# Reading an Interface One Side Chain at a Time: A Minibinder on SdhE

The target is the FAD assembly factor SdhE from Roseobacteraceae.

Target sequence: MSESLEIRRKRLLMRSMRRGIREMDLMLGSYAGRVVPLMTERELDAYEDLLAENDRDLYQWAMCPAEAPPRFRRLIEEISNTFREHVTCF

Starting minibinder, the first baseline: SLRLKIKKLVKELKKAVKKFGKTGSSKAFEKVAKKIIKALKKLQKEDPKAANDAMFETLRVMKNLYYEYSGNENIKKALKKMKKEIFDIPFN

This is the structural model for those sequences.
């Protein structure tokens, strides 16, 4: 990997904040701003994979983390806790 | 515009859910929900990015209503049914 960790974190922050849909920018941007600076390379790998998913799926999973694929469930639960006040599935 | 129409209908949805809670009748809610879904389908064909934005704004309001009326199972069920119908709209 030729990209520095610092540059990678900035790139993934931009991908989180600039989805082009206001609700998604707010959801992912608020989470990413807090945690991406602290993620390990392995955590960044998992987060980058999550960012490749479409916005409808990401939002649906954030509303009901049990519907998320197992590989994303921890990340989705963290995003969900940042974004919503309750853990019940709507 | 369809964006403004949907925004107005979402305000009417809030009133319809309140009426549903007071009267037990879902008729006003069902009528407004059908109008919102129809308008989202139309907007999806005209401007898919605007439709996605309107969809997420509508879902946020529905989420807040779901939690506000958490003690009313009929309202919760109606909101979940409406959510499923919205997610069935082919967005790309």
């Amino acid at each position: 990997m030729s990209e520095s960790l610092e540059i990678r974190r900035k790139r993934l922050l931009m991908r989180s904040m600039r989805r082009g849909i206001r609700e998604m920018d707010l959801m992912l941007g608020s989470y990413a701003g807090r945690v991406v600076p602290l993620m390990t390379e392995r955590e960044l790998d998992a987060y980058e994979d999550l960012l490749a998913e479409n916005d409808r799926d990401l939002y649906q999973w954030a509303m009901c983390p049990a519907e998320a694929p197992p590989r994303f469930r921890r990340l989705i639960e963290e995003i969900s806790n940042t974004f919503r006040e309750h853990v019940t599935c709507f | 515009s369809l964006r403004l129409k949907i925004k107005k209908l979402v305000k009417e949805l809030k009133k319809a859910v309140k009426k549903f809670g007071k009267t037990g009748s879902s008729k006003a809610f069902e009528k407004v929900a059908k109008k919102i879904i129809k308008a989202l389908k139309k907007l999806q064909k005209e401007d898919p990015k605007a439709a996605n934005d309107a969809m997420f704004e509508t879902l946020r309001v529905m989420k807040n209503l779901y939690y506000e009326y958490s003690g009313n199972e009929n309202i919760k069920k109606a909101l979940k049914k409406m959510k499923k119908e919205i997610f069935d709209i082919p967005f790309n």

The structures here are computed, and every effect on binding comes from a prediction model, not from a laboratory test.

## Facing the target's Phe90 and His86

The first mutant carried lysine 83 to glutamate, in helix 4 of the binder. Lys83 packed against the target's Phe90, and its side chain hydrogen-bonded to that residue's backbone. The predicted verdict on binding was worse, so the baseline stood. The model could not place Glu83 reliably. A likely reason is the reversed charge, which would not replace lysine's interaction with Phe90.

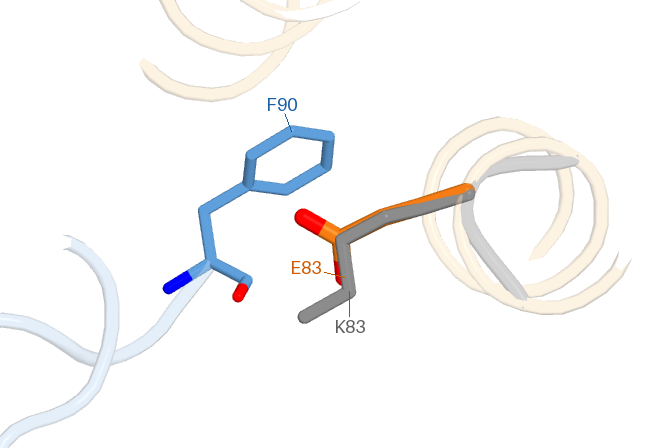
Lysine 83 to glutamate near the target's Phe90, with the old side chain gray, the new one orange and the target blue, laid onto the earlier design's pose. In every panel, a dashed line is a polar contact in that particular model; a bond that most other predictions lack is treated as absent in the text.

Next came tyrosine 67 to histidine, in helix 3. Tyr67 lay against the target's His86, and its side chain hydrogen-bonded to the backbone of Thr88. With histidine present, predicted binding appeared unaffected, and the baseline was kept. His67 still packed on His86, but the Thr88 bond was gone, as was one from the binder's Lys80 to the backbone of Cys89. Perhaps the surviving ring contact was enough.

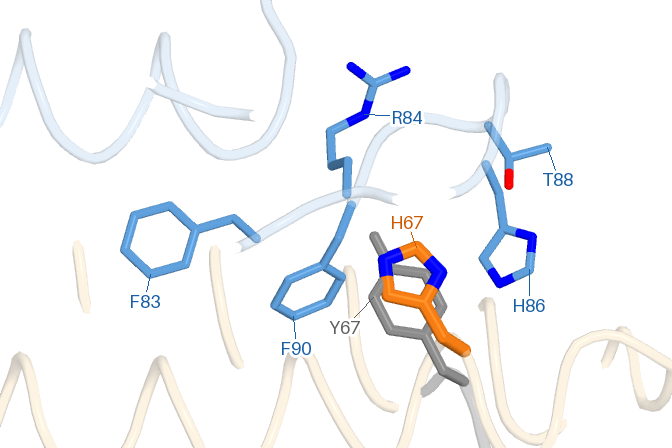
Tyrosine 67 to histidine, with the target's Phe83, Arg84, His86, Thr88 and Phe90.

## Along helix 3 and out to the loop

The following mutant had phenylalanine 56 to isoleucine. Phe56 sat in the middle of helix 3 and touched six target residues: Ile21, Glu23, Met24, Asp55, Arg56 and Tyr59. With this substitution, affinity was predicted to decrease, and the baseline did not change. Ile56 had no dependable placement. Isoleucine is smaller and lacks the aromatic ring, so it probably could not cover the same surface.

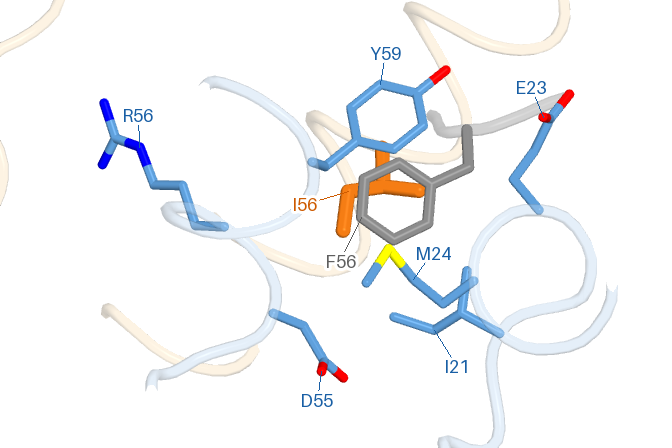
Phenylalanine 56 to isoleucine, with the target's Ile21, Glu23, Met24, Asp55, Arg56 and Tyr59.

Proline 90 to glutamate moved us to the loop at the binder's C-terminal end. Pro90 made only slight contact with the target's Arg56. Predicted binding strength for the mutant seemed level with the baseline, which stayed in place. Glu90 settled into no lasting contact, even with an oppositely charged arginine nearby. The simplest inference is that there was little here to lose.

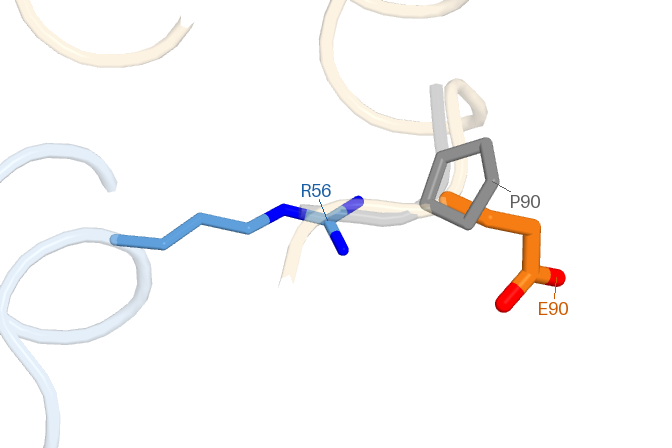
Proline 90 to glutamate beside the target's Arg56.

A double mutant then combined tyrosine 67 to histidine with lysine 83 to arginine. In the baseline, Tyr67 held His86 and the backbone of Thr88, while Lys83 held Phe90. Relative to that baseline, the pair was predicted to weaken the association, and it was not carried forward. Neither new side chain was placed with confidence. Histidine 67 had looked neutral by itself, which casts some suspicion on arginine 83, but this mutant alone could not settle it.

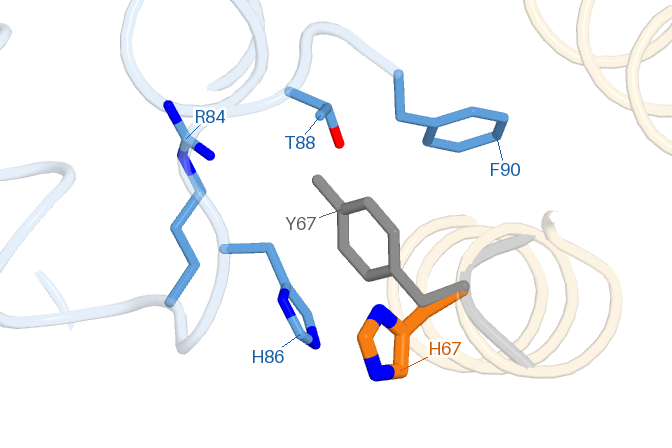
Tyrosine 67 to histidine from the double mutant, laid onto the earlier design's pose, with the target's Arg84, His86, Thr88 and Phe90.

Another pair followed: leucine 59 to alanine in helix 3 and leucine 79 to glutamate in helix 4. Leu59 packed on the target's Tyr59, and Leu79 lightly touched Phe90. The predicted verdict was much worse binding, and the baseline remained. Neither replacement had a trustworthy position. Both substitutions removed greasy bulk, and one added a charge, which may be why the loss was large. The two contributions cannot be separated.

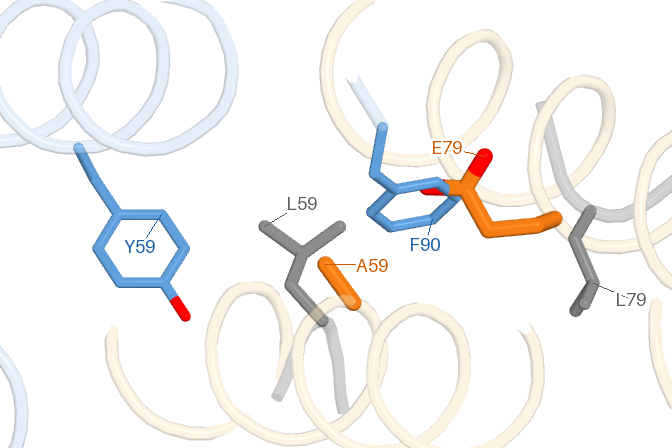
Leucine 59 to alanine and leucine 79 to glutamate, laid onto the earlier design's pose, with the target's Tyr59 and Phe90.

Glutamate 57 to aspartate was a gentler change, again in helix 3. Glu57 just grazed the target's Glu23. With aspartate there, predicted binding appeared unchanged, and so did the baseline. Asp57 made no steady contact, though the binder's Lys83 gained a hydrogen bond to Gln60. Aspartate keeps the negative charge and is only slightly shorter, so a small effect is unsurprising.

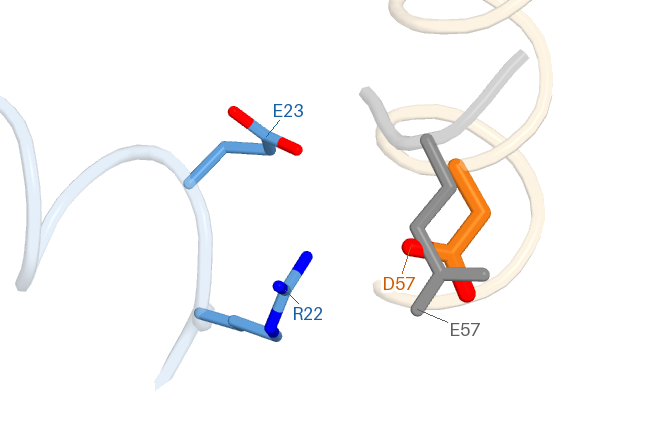
Glutamate 57 to aspartate, with the target's Arg22 and Glu23.

## Helix 4, then both sides of Arg56

Now lysine 83 to arginine was tested alone. The old residue was the same lysine, packed on Phe90 and bonded to its backbone. In the event of this substitution, affinity was predicted to fall, and the baseline held. Arg83 was not confidently placed. Arginine keeps the positive charge, so charge alone was apparently not sufficient; its bulkier head group may fit less well. This also makes arginine 83 the likelier source of the earlier double mutant's loss.

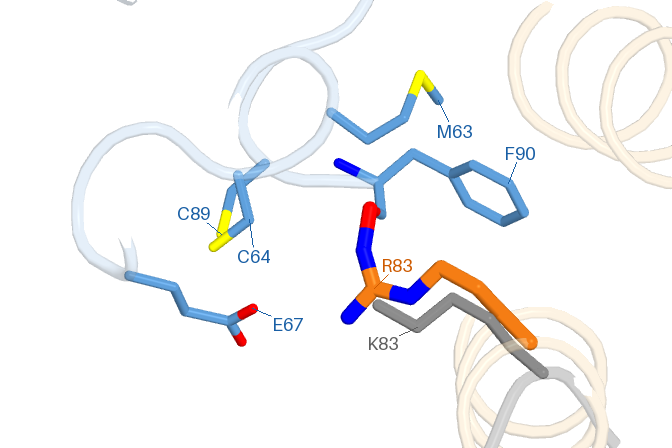
Lysine 83 to arginine, with the target's Met63, Cys64, Glu67, Cys89 and Phe90.

The next mutant joined methionine 55 to serine with phenylalanine 87 to proline. Met55, in helix 3, packed on the target's Arg56. Phe87, in helix 4, packed on Gln60 and hydrogen-bonded to Arg56 through its own backbone. Predicted binding strength seemed lower than the baseline's, so the baseline survived. Neither new residue had a reliable pose. Proline is a poor fit within a helix, which may have contributed, but serine's share is unknown.

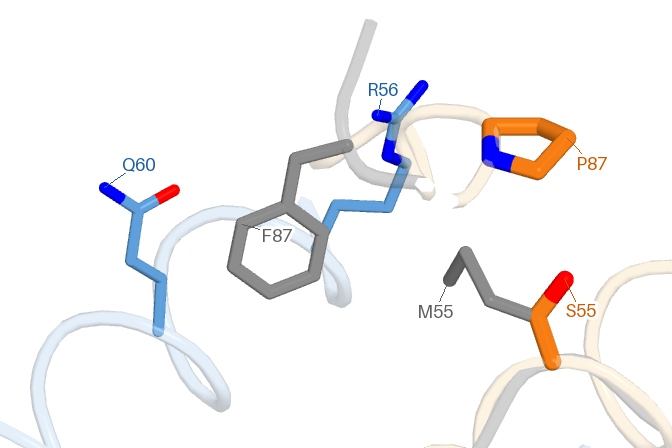
Methionine 55 to serine and phenylalanine 87 to proline, laid onto the earlier design's pose, with the target's Arg56 and Gln60.

Position 57 came up again, this time as glutamate 57 to tyrosine. Glu57 was still barely in touch with the target's Glu23. Relative to the baseline, tyrosine was predicted to strengthen the association greatly, and this mutant became the new baseline. Tyr57 packed on Glu23. Around it, the binder's Gln44 and Asn52 gained hydrogen bonds to Arg56, and Asp53 packed on Ile21. Asn52's packing on Ile21 was lost, along with bonds from Lys80 to Cys89 and Phe87 to Arg56. A plausible reason is that tyrosine removed a negative charge near Glu23 and added a broad surface.

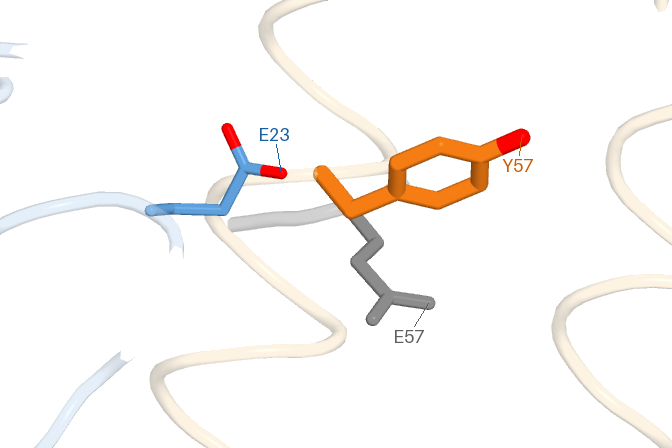
Glutamate 57 to tyrosine beside the target's Glu23.

On that new baseline came lysine 49 to methionine with phenylalanine 56 to proline, both in helix 3. Lys49 brushed the target's Arg19, Gly20 and Ile21. Phe56 kept its six-residue contact and also hydrogen-bonded to Tyr59 through its backbone. The prediction was far worse binding, leaving the baseline as it was. Neither substitute was placed confidently. Losing the aromatic ring and putting proline in a helix would both be expected to hurt, though methionine 49 was never isolated.

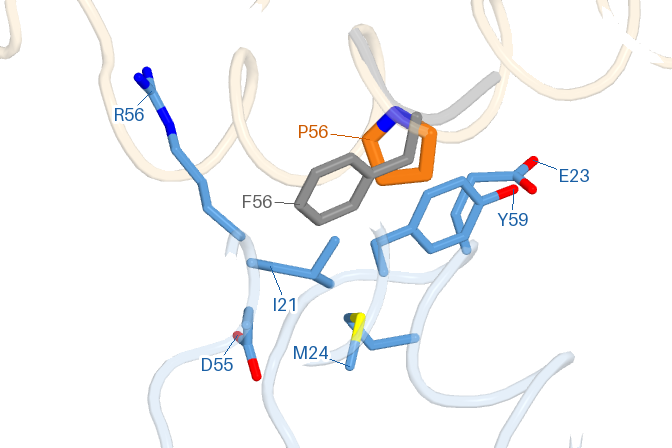
Phenylalanine 56 to proline, laid onto the earlier design's pose, with the target's Ile21, Glu23, Met24, Asp55, Arg56 and Tyr59.

Glutamine 44 to glutamate, in helix 2, was paired with phenylalanine 87 to arginine. Gln44 hydrogen-bonded to the target's Arg56, and Phe87 packed on Gln60. In the presence of both substitutions, predicted binding appeared diminished, and the baseline stayed. Yet Glu44 formed a salt bridge with Arg56, and Arg87 formed one with the target's Glu67 while still packing on Gln60. Tyr67 also regained its bond to the backbone of Thr88. Meanwhile, the binder's Leu59 lost its packing on Tyr59 and Met63. Perhaps the new charge pairs did not repay that lost greasy contact.

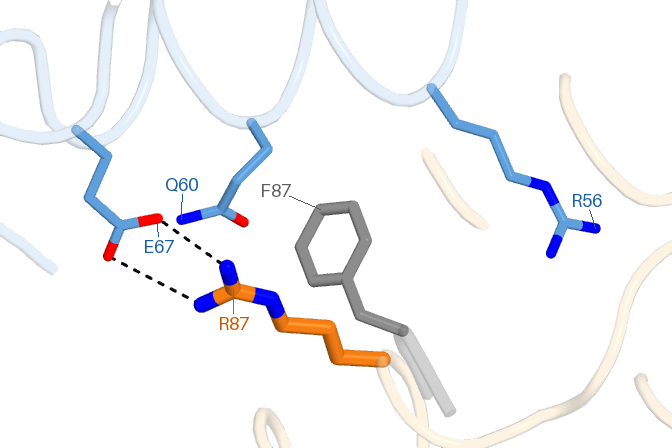
Phenylalanine 87 to arginine, with the target's Arg56, Gln60 and Glu67.

## Positions 63 and 55 on helix 3

Lysine 63 to phenylalanine followed. Lys63 packed on the target's Met63, Arg84, Val87 and Phe90, with its positive charge close to that of Arg84. With phenylalanine, affinity was predicted to drop sharply, and the baseline was retained. Phe63 still packed on Met63, Arg84 and Phe90. Farther away, Gln44 and Asn52 lost their bonds to Arg56, and Asp53 its packing on Arg22, while Asn52, Arg60 and Phe87 gained contacts with Ile21, Glu23 and Arg56 respectively. This mixed picture does not explain so large a loss.

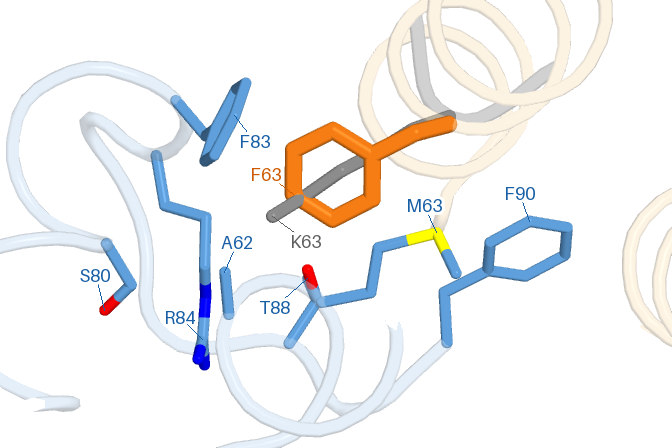
Lysine 63 to phenylalanine, with the target's Ala62, Met63, Ser80, Phe83, Arg84, Thr88 and Phe90.

Methionine 55 to lysine revisited a residue that packed on the target's Arg56. Predicted binding strength seemed higher than the baseline's, and the mutant became the new baseline. Oddly, Lys55 made no steady contact of its own. Elsewhere, Lys63 gained a hydrogen bond to the backbone of Ala62, Tyr67 one to His86, and Phe87 a backbone bond to Arg56. Gln44, Asn52 and Ile89 lost their bonds to Arg56. The contacts offer no clear reason for the gain.

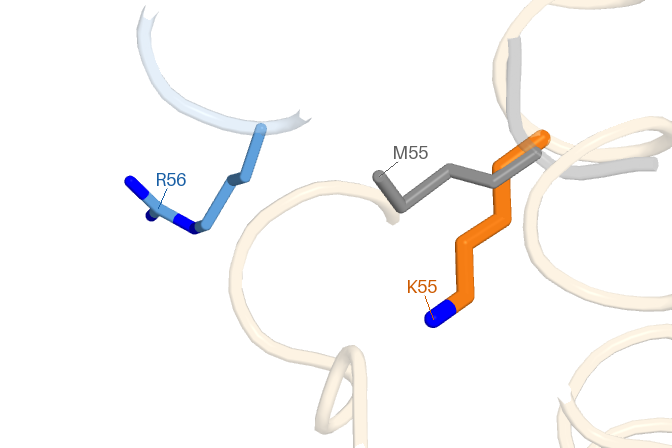
Methionine 55 to lysine beside the target's Arg56.

## Helix 4, Tyr66 and the target's tail

Phenylalanine 87 to lysine was next. Phe87 packed on the target's Arg56 and Gln60, and its backbone bonded to Arg56. Relative to the baseline, lysine was predicted to weaken the association badly, and the baseline continued. Lys87 had no reliable placement. Lysine gives up the aromatic ring and brings a positive charge towards Arg56, a probable double penalty.

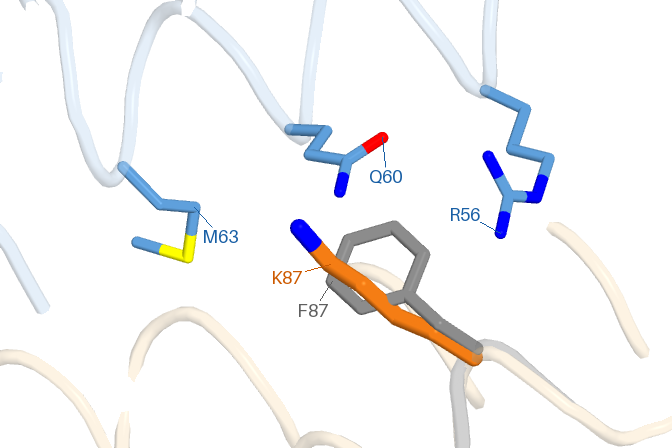
Phenylalanine 87 to lysine, laid onto the earlier design's pose, with the target's Arg56, Gln60 and Met63.

The next mutant had tyrosine 66 to lysine in helix 3 and leucine 79 to methionine in helix 4. Both old residues packed on the target's Phe90. The predicted verdict was far worse binding, so the baseline was unchanged. Lys66 still packed on Phe90, but Met79 scarcely reached it, and Lys80 lost its packing there. Leu59 also left Tyr59, and Lys63 lost its bond to Ala62. Thinner cover over greasy Phe90 is a fair inference, with the blame unassigned between the two substitutions.

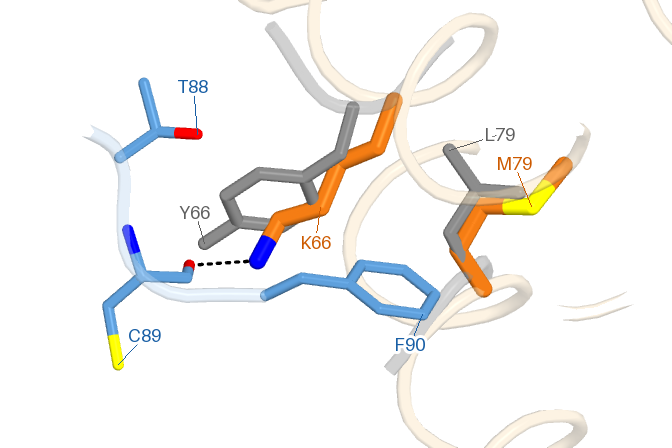
Tyrosine 66 to lysine and leucine 79 to methionine, with the target's Thr88, Cys89 and Phe90.

Lysine 83 to valine returned to the residue that packed on Phe90 and bonded to its backbone. With valine in place, predicted binding appeared greatly diminished, and the baseline stood. Val83 was not placed with confidence. Valine is short and its side chain cannot hydrogen-bond, so it probably could not do lysine's job.

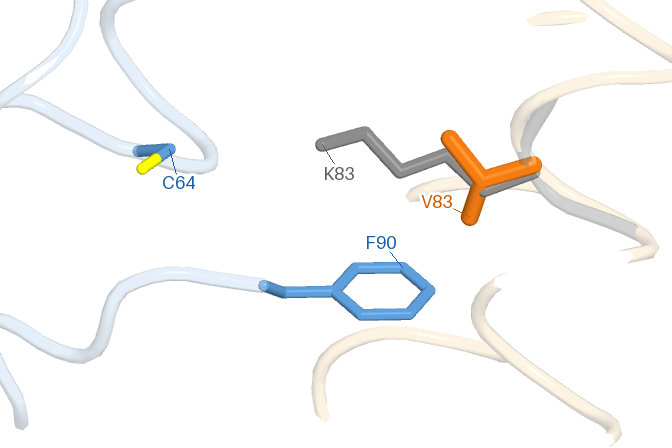
Lysine 83 to valine, laid onto the earlier design's pose, with the target's Cys64 and Phe90.

Leucine 59 to methionine then appeared with tyrosine 66 to leucine. Leu59 packed on the target's Tyr59 and Met63, and Tyr66 on Phe90. Given these substitutions, affinity was predicted to decrease strongly, and the baseline persisted. Met59 only skimmed Met63 and Phe90, while Leu66 stayed on Phe90. Leu79 lost its packing on Phe90, and Lys63 its bond to Ala62. Weaker greasy packing may be the cause, though neither substitution was isolated.

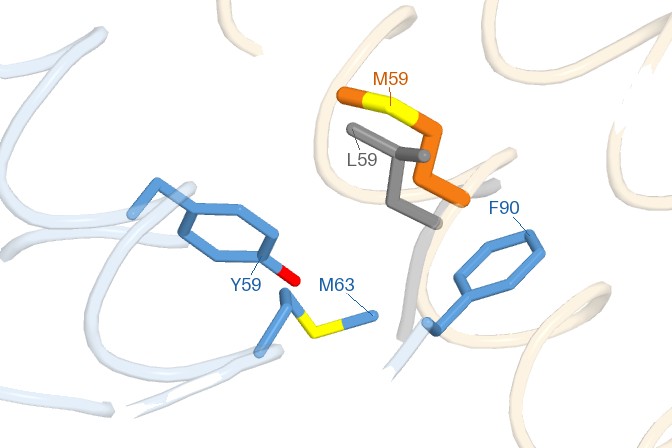
Leucine 59 to methionine, with the target's Tyr59, Met63 and Phe90.

Finally, lysine 63 to phenylalanine came back, now with tyrosine 67 to asparagine. Lys63 packed on the target's Met63, Arg84 and Phe90, and hydrogen-bonded to Ser80 and the backbone of Ala62. Tyr67 packed on and bonded to His86. Predicted binding strength for the pair seemed higher than the baseline's, and it became the new baseline. Phe63 packed on Arg84 and Phe90, and Asn67 kept its packing on His86. An aromatic residue suits Phe90, but phenylalanine 63 alone had looked much worse before lysine 55 was present. The gain therefore belongs to the combination in this setting.

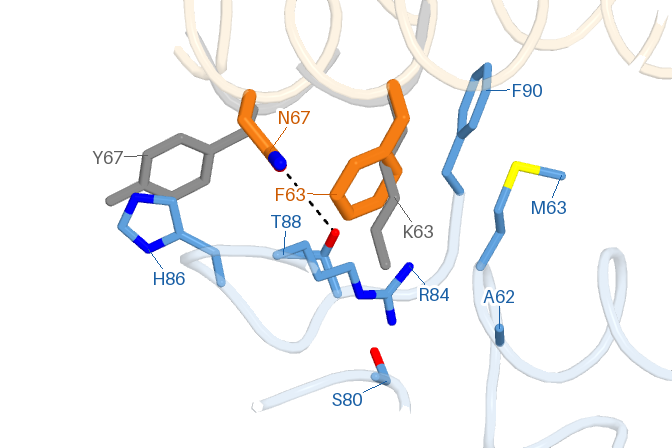
Lysine 63 to phenylalanine and tyrosine 67 to asparagine, with the target's Ala62, Met63, Ser80, Arg84, His86, Thr88 and Phe90.

That last mutant was the overall best, predicted to bind far better than the starting design. It carries Lys55, Tyr57, Phe63 and Asn67.

Final design: SLRLKIKKLVKELKKAVKKFGKTGSSKAFEKVAKKIIKALKKLQKEDPKAANDAKFYTLRVMFNLYNEYSGNENIKKALKKMKKEIFDIPFN

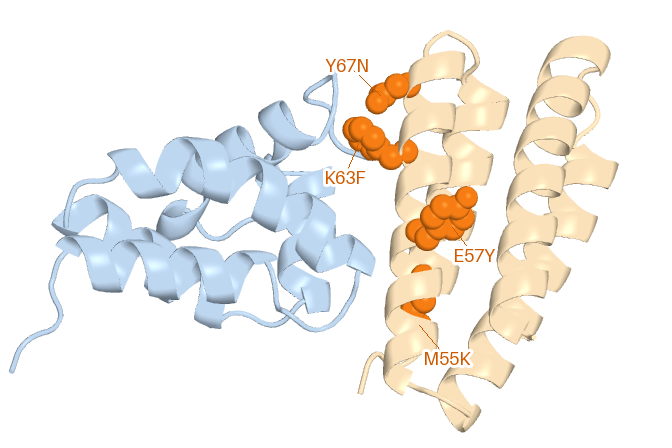
The whole final complex, with the target pale blue, the binder pale orange and the side chains that differ from the start shown as orange spheres.

## What this target wants from a binder

The predictions favor a greasy, partly aromatic centre. Phe56 should stay a phenylalanine, spread over Ile21, Met24, Arg56 and Tyr59 of the target; isoleucine was worse, and proline was worse still in a pair. Phe87 should probably stay aromatic beside Arg56 and Gln60, since lysine failed alone, and arginine and proline failed in pairs. Leu59, Tyr66 and Leu79 appear to form a packed group on Tyr59, Met63 and Phe90, though they were changed only in pairs.

Position 83 calls for lysine specifically: glutamate, arginine and valine were all predicted to be worse. At 57, a broad aromatic residue over Glu23 was favored, whereas swapping one acid for another did nothing. Position 67 tolerated histidine, and accepted asparagine alongside Phe63. Position 63 depends on its surroundings, so phenylalanine there should be judged together with its neighbours. Lysine 55 helped for reasons the contacts do not show.

What to avoid, on these predictions, is trimming the greasy core, placing proline within the contacting helices, or assuming that a new salt bridge will pay for lost packing.